# A nanobody against enterobactin synthase component D

The nanobody covers a mixed surface on enterobactin synthase component D from Gammaproteobacteria. Helices, strands and loops contribute aromatic and aliphatic patches, with acidic and basic side chains between them.

Target sequence: MYRDFLTKLASITLPEGGLFEIERYIDQSGQAVLAQCDFDLAGCDIDLAATLEVQVPASVQLSVKKRQVEFIAGRYLANLCLTELMGTPYTVGIGAHREPIWPDGLMGAISHTHERAMALVAKREAFPFVGIDVEHWLDRETSTQIGFDIHDHNELDLLVTQGLTLEAATSLIFSAKESLFKATFPFIGRYFGFESARVVEFDRGEQTLVLMLEASLARYCLGQNLFRCQCFLQASTVTTVILNSSLDRTVITQRK

Starting nanobody: QVQLQESGGGLVQPGGSLRLSCAASGFPLFRFVLYWVRQAPEKGLEWVSTIKVIDGSPYYKDSVKGRFTVSRDNAKNTLYLQMNSLKPEDAAQYYCAAERDASGVELDYRGQGTQVTVSS

Folding the sequences together gives this model.
């Protein structure tokens, strides 16, 4: 899946547990780690937290099993990424809004569905912009109802003219903009809507797209307004990844 | 500004029904995970249901499963909690709250909530 993008590390197998297909990947520079797993909610419960040494806040302990398992899986994967990057065991911090608190000098993001979790962590000096998102495909009814709250006609055309269905294109653009939000939120520090970003390039063969962030927000993002996103289209899901270096900003500066 | 407003509470007899609404302004609901939580007098907050709005797949506390249904209206930017077969233990102040994915989001009680009273 990530063969041209990331290098697979040795697999992890738990003796007994609800998590399986636990895989880790590292970038070519050794400064970013992606971890992923699958899980079956029926085979999981809150005891998984103790087995995986994940701290669970009271609000999650009081939540539904689905929410508990998703939280535990995401945090376990984040801990695996940190352990690989730092060379010692580490536990991701928990913020006031349950957001992950990364150690100084690291950037990261977590995403999950009801059956898969993913985490991406990188050293800030190499990759200040880190975002990840995994989504099930939207159905046609939903894509029709909300598509133009996510994208405009021009953005949609970039994808559908390369053979994507309406559902696939809408799902991919949604996921890419969610990855961008996660990648830029540490710098912007506030909510911004889908209209603040635009898909300006899509290459189905290279599995990439480029998002342009509006200038008023880009100034908080080290002056970067173009973000490259890796796109992975699977049978029932889309995965998007932003792992952008702090490029020599001479490449992408808005003329003033 | 992100704002959520609950409505639709009231007084019902045991076995009755109510439909609560959670209307959002300042952001599209489909971008969030929404929760229904409730608080009875002198009790802590209790989770009732969760929905990842984009895909419309709700999850419920076991004690309300089969009686409560979460639904969405994307065009009205509104989430609904249909409560059927109400019991005295369902009486509480009901709140909706929003969370973004695993990145965390503000979880607060936007507005006053809406009161559900079940006469026993």
């Amino acid at each position: 899946m990530y063969r041209d993008f990331l290098t697979k590390l040795a697999s992890i197998t738990l003796p007994e547990g609800g998590l399986f297909e636990i895989e880790r990947y590292i970038d070519q520079s050794g400064q970013a780690v992606l971890a992923q797993c699958d899980f079956d909610l029926a085979g999981c419960d809150i005891d998984l937290a103790a087995t995986l040494e994940v701290q669970v806040p009271a609000s999650v302990q009081l939540s539904v099993k689905k929410r508990q398992v998703e939280f535990i899986a995401g945090r376990y994967l984040a801990n695996l990424c940190l352990t690989e990057l730092m060379g010692t065991p580490y536990t991701v911090g928990i913020g006031a809004h349950r957001e992950p608190i990364w150690p100084d000098g690291l950037m990261g993001a977590i995403s999950h569905t009801h059956e898969r979790a993913m985490a991406l962590v990188a050293k800030r000096e190499a990759f200040p912009f880190v975002g990840i998102d995994v989504e099930h495909w939207l159905d046609r009814e939903t894509s029709t109802q909300i598509g133009f709250d996510i994208h405009d006609h021009n953005e949609l055309d970039l994808l559908v003219t390369q053979g994507l269905t309406l559902e696939a294109a809408t799902s991919l653009i949604f996921s890419a903009k969610e990855s961008l939000f996660k990648a830029t939120f540490p710098f912007i520090g506030r909510y911004f809507g889908f209209e603040s970003a635009r898909v300006v390039e899509f290459d189905r063969g290279e599995q990439t797209l480029v998002l342009m962030l509006e200038a008023s927000l880009a100034r908080y993002c080290l002056g970067q307004n173009l973000f490259r996103c890796q796109c992975f289209l699977q049978a029932s899901t889309v995965t998007t990844v932003i792992l952008n270096s702090s490029l020599d900003r001479t490449v992408i500066t808005q003329r003033k | 500004q992100v704002q959520l407003q609950e409505s639709g509470g009231g007084l019902v007899q045991p076995g009755g029904s109510l439909r609560l609404s959670c209307a959002a302004s300042g952001f599209p609901l489909f971008r969030f995970v929404l929760y229904w939580v409730r608080q009875a007098p002198e009790k802590g907050l209790e989770w009732v249901s969760t929905i990842k709005v984009i895909d419309g797949s709700p999850y419920y506390k076991d004690s309300v499963k089969g009686r409560f249904t979460v639904s969405r209206d994307n065009a009205k930017n509104t989430l609904y909690l249909q409560m059927n077969s109400l019991k005295p233990e369902d009486a509480a102040q009901y709140y909706c709250a929003a969370e973004r994915d695993a990145s965390g989001v503000e979880l607060d009680y936007r507005g006053q909530g809406t009161q559900v009273t079940v006469s026993s």

All structures and changes in binding come from computational prediction, with nothing measured at the bench. Numbering runs sequentially along each chain, without an antibody scheme. Each round mutates the running best nanobody and is compared with it.

## The loops and the edge of the site

Round 1 introduces F32V/E99K/G104K, and the modelled interface deteriorates sharply. Originally, binder Phe32 rests against target Tyr191, and binder Glu99 pairs with target Arg67 and Arg98. A lysine facing those arginines would plausibly be repelled, but the mutant cannot be placed reliably, so its contacts are unknown.

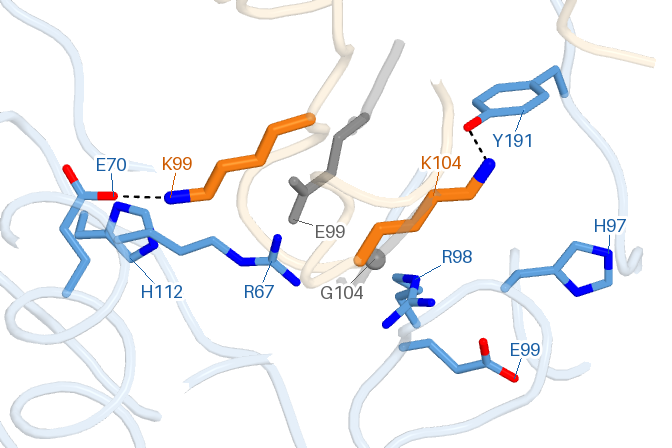
G104K and E99K near target Arg67 and Arg98, with old side chains gray, new ones orange and target residues blue. Throughout, dashed lines are the polar contacts of just the one model drawn; the text goes by what most predictions agree on, which may be fewer bonds.

With D55Q/S57R/E106I in round 2, the modelled interface improves, giving a new running best. Binder Gln55 hydrogen-bonds to the backbone of target Trp137 and Asp139 and touches Leu138, where aspartate had no lasting partner. Binder Ile106 keeps target His97 and adds target Glu99, perhaps helped by losing its negative charge. Binder Arg57 makes no stable contact here.

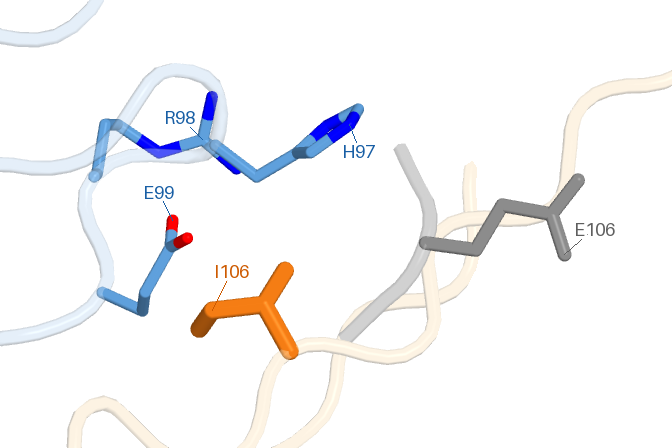
E106I beside target His97, Arg98 and Glu99, with the old binder superposed on the new pose.

Round 3, F27S/P28R/Q55L/S103T, is less likely to bind, by the model. The pose shifts, and binder Arg28 gains a salt bridge to target Asp149. However, Leu55 cannot make glutamine's hydrogen bonds, and Thr103 loses serine's main-chain bond with target Ile110. Those losses may outweigh the gain.

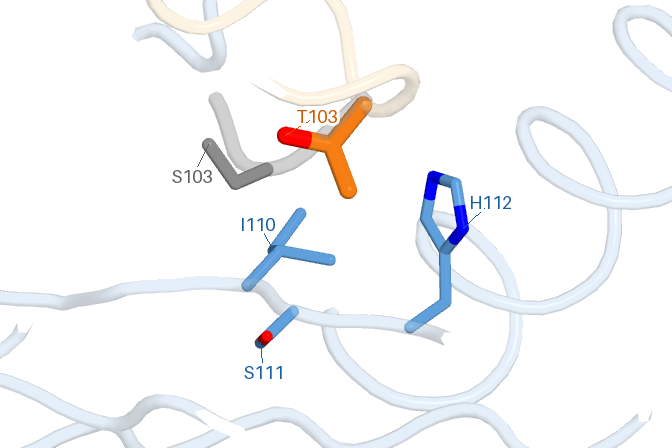
S103T near target Ile110, Ser111 and His112, with the old binder superposed on the new pose.

Round 4 brings Y59I/S103D/G104S/Y109L and leaves the modelled interface about the same, so the mutations are not kept. Binder Asp103 trades the bond with target Ile110 for one with His112, possibly an even exchange, while binder Ile59 preserves the contact with target Lys66.

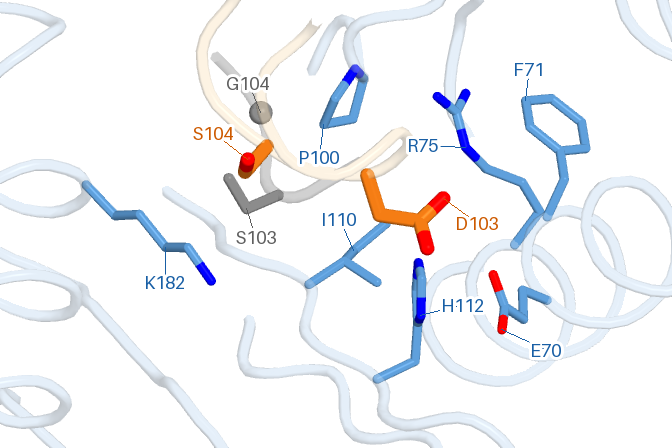
S103D and G104S among target Pro100, Ile110, His112 and Lys182.

After V53S/Q55R/I106V in round 5, the modelled interface deteriorates greatly. Binder Arg55 only grazes target His114 and His136, giving up glutamine's bonds to the backbone, and the shorter Val106 no longer reaches target Glu99. Position 53 has no regular partner either way, making the other two mutations likelier causes.

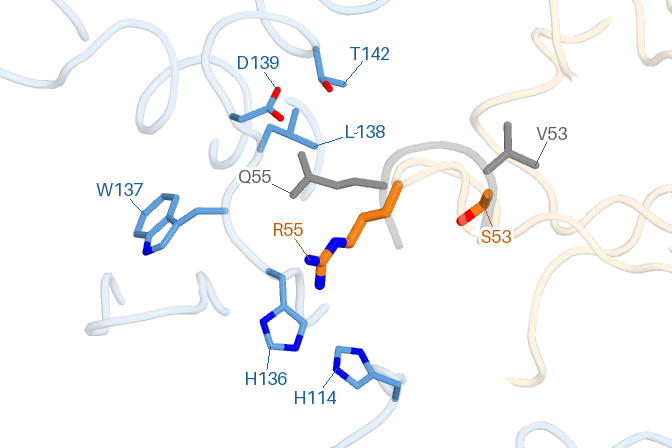
Q55R and V53S with target His114, His136, Trp137 and Asp139.

## CDR3 and the helix around target Phe181

Round 6, K52E/V53S/R100Y/A102V, is more likely to bind, by the model, and becomes the running best. Binder Val102 nestles against target Phe181, Lys182 and Phe185, a largely nonpolar surface that alanine missed. Reversing the charge at binder position 52 moves its salt bridge from target Glu135 to Lys66. Binder Tyr100 replaces arginine's salt bridge to target Glu178 with a hydrogen bond and still leans on Phe181. The added packing is an attractive explanation, though no mutation is tested alone.

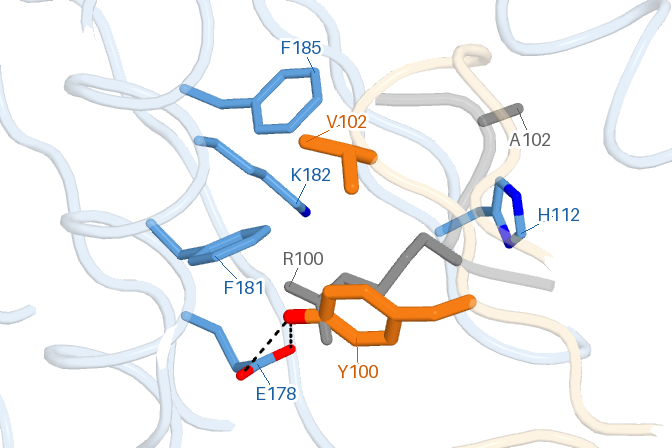
R100Y and A102V against target Glu178, Phe181, Lys182 and Phe185.

In round 7, Y59F/Y100D/D101N/G104Y makes the modelled interface deteriorate markedly. Binder Asp100 loses target Glu178 and Phe181, as one might expect of a short acid near another acid. Binder Tyr104 finds broad new packing, including target Pro100 and Phe185, but binder Leu107 lets go of Phe181 and Phe185. The added bulk apparently fails to compensate.

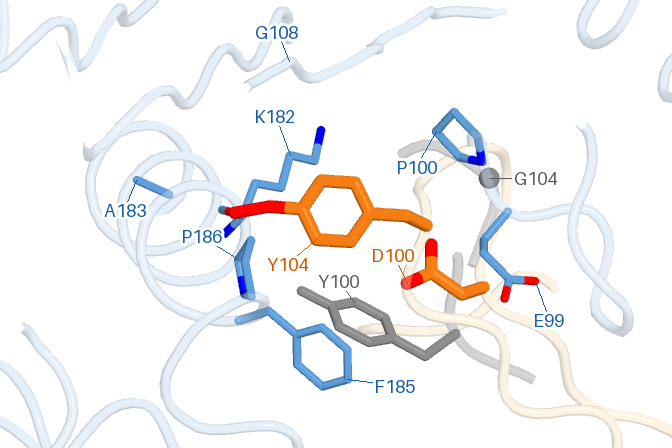
G104Y and Y100D, with target Pro100, Lys182, Phe185 and Pro186.

Round 8 tries F27Y/F32R/V102T, which the model finds far less likely to bind. Binder Tyr27 stays on target Tyr191, but Arg32 abandons that ring for a salt bridge with Glu178. Binder Thr102, shaped like valine but polar, keeps target Lys182 and loses Phe181 and Phe185. Both losses suggest that covering these aromatics matters.

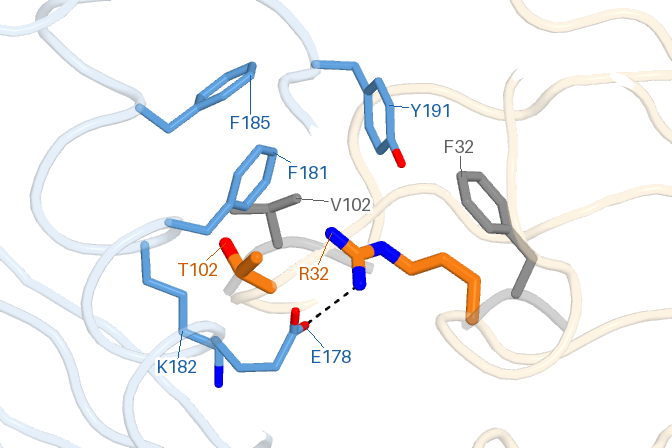
V102T and F32R with target Glu178, Phe181, Phe185 and Tyr191.

## CDR1 and the surface around target Glu178 and Tyr191

With P28Y/R31K/S103R/V105M in round 9, the modelled interface deteriorates severely. Binder Lys31 retains the salt bridge to target Glu178 but lacks arginine's hydrogen bonds to Tyr191 and the Phe192 backbone, so charge alone may be insufficient. Binder Arg103 also leaves target Ile110 for other backbone partners, and binder Leu107 loses target Phe181 and Tyr191.

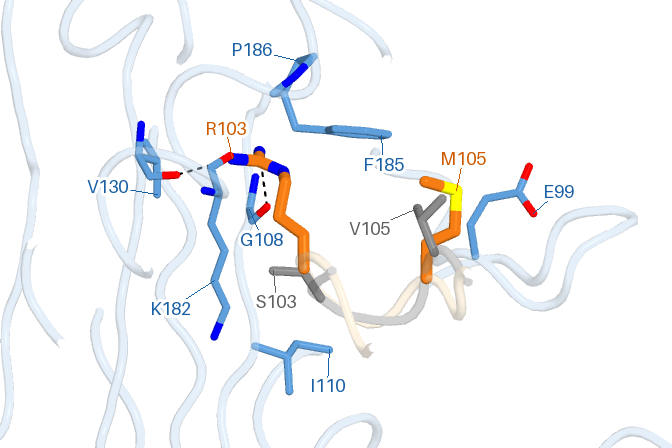
S103R and V105M among target Gly108, Ile110, Lys182 and Phe185.

Round 10 makes P28W/R31I/F32N/E99Q, and by the model binding becomes much less likely. Binder Ile31 still lies against the target's aromatics but loses all of arginine's polar bonds, and Asn32 leaves target Tyr191. Binder Gln99 offers only a hydrogen bond to target Arg67 where glutamate made salt bridges. Trp28's added contact with target Asp149 seems poor compensation.

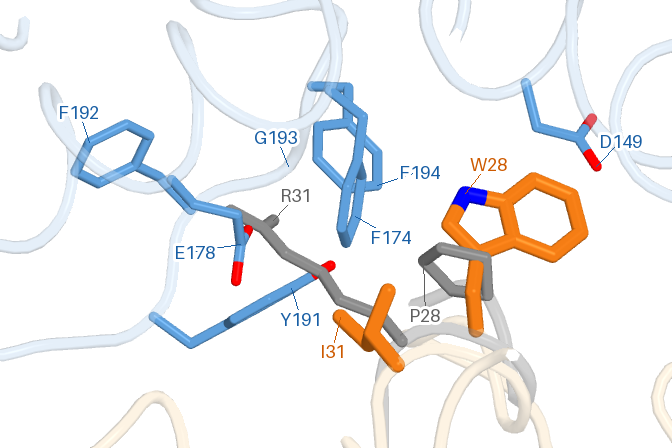
R31I and P28W beside target Asp149, Glu178, Tyr191 and Phe194.

For L29V/V33D/L34M/Y100K in round 11, the modelled interface improves, and this becomes the running best. Binder Asp33 forms a salt bridge with target Arg67, where valine had no consistent contact. Binder Lys100 restores a salt bridge to target Glu178 while lying against Phe181. Better charge pairing probably explains the gain, although binder residues 29 and 34, which stay clear of the target, could act indirectly.

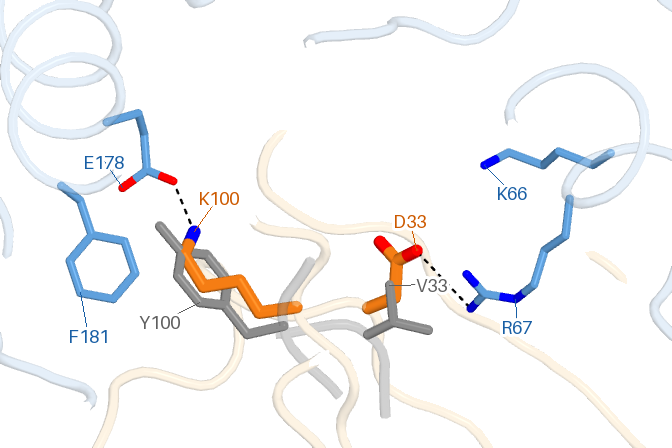
Y100K and V33D with target Lys66, Arg67, Glu178 and Phe181.

Round 12 tests P28L/F32I/I54H, and the modelled interface deteriorates. The mutated residues' own contacts do not explain this: Leu28 adds target Asp149, Ile32 keeps target Tyr191, and His54 adds hydrogen bonds to target Glu135 and the His136 backbone. The cost may lie with binder Phe30, which exchanges target Asp149, Ile150 and Phe194 for Leu138, Thr142 and Phe174.

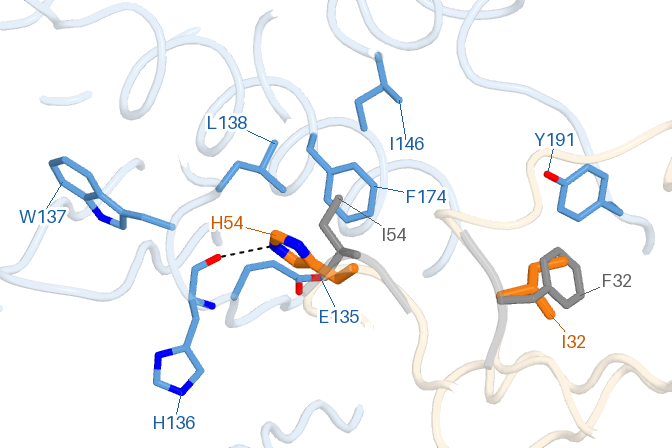
I54H and F32I with target Glu135, His136, Phe174 and Tyr191.

The model rates round 13, R31E/Y59L/V105Q, less likely to bind. Binder Glu31 still hydrogen-bonds to target Tyr191, but puts a negative charge beside Glu178, presumably turning attraction into repulsion. Binder Leu59 loses target Lys66, while Gln105 keeps valine's partners.

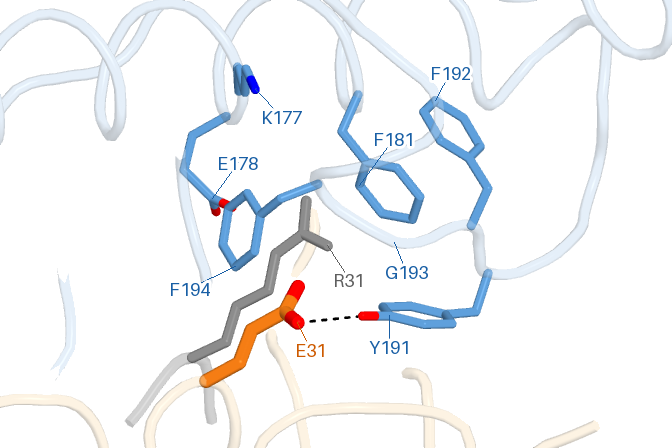
R31E near target Glu178, Tyr191 and Phe194.

In round 14, F30I/F32V/K100L/S103A makes the modelled interface deteriorate steeply. Binder Ile30 loses target Asp149 and Phe194, and Val32 loses target Tyr191, consistent with smaller side chains falling short. Leu100 cannot pair with target Glu178, and Ala103 leaves target Ile110. These losses cannot be weighed separately.

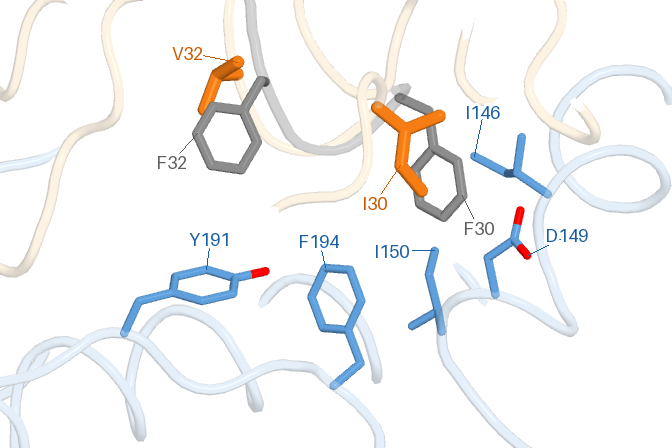
F30I and F32V with target Ile146, Ile150, Tyr191 and Phe194.

## The whole interface

The best design comes from round 11 and combines the mutations kept in rounds 2, 6 and 11. By the model, it is far more likely to bind than the starting nanobody.

Final nanobody: QVQLQESGGGLVQPGGSLRLSCAASGFPVFRFDMYWVRQAPEKGLEWVSTIESIQGRPYYKDSVKGRFTVSRDNAKNTLYLQMNSLKPEDAAQYYCAAEKDVSGVILDYRGQGTQVTVSS

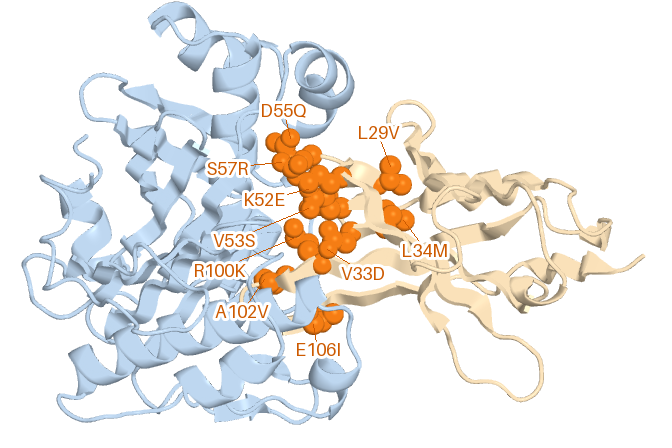
The final complex, with the target pale blue, the binder pale orange and side chains that differ from the start as orange spheres.

The predictions favor nonpolar cover for the target's hydrophobic patches. In CDR1, binder Phe27 and Phe32 meet target Tyr191, and Phe30 meets target Ile146, Ile150 and Phe194. In CDR3, binder Val102 and Leu107 cover target Phe181 and Phe185.

They also favor matched charges. Binder Arg31 pairs with target Glu178 and hydrogen-bonds to the nearby loop. Binder position 100 suits a long side chain, such as lysine, arginine or tyrosine, that bonds to Glu178 while touching Phe181. Acids at binder positions 33 and 99 face target Arg67, and one at 52 faces Lys66. Binder Gln55 and Ser103 add hydrogen bonds to the target backbone, at His136 and Ile110 in the final design.

Because mutations come in groups, individual preferences remain inferences. The predictions nevertheless argue against replacing binder Arg31 or Phe32, placing acids near target Glu178, or giving up aromatic packing to gain a salt bridge.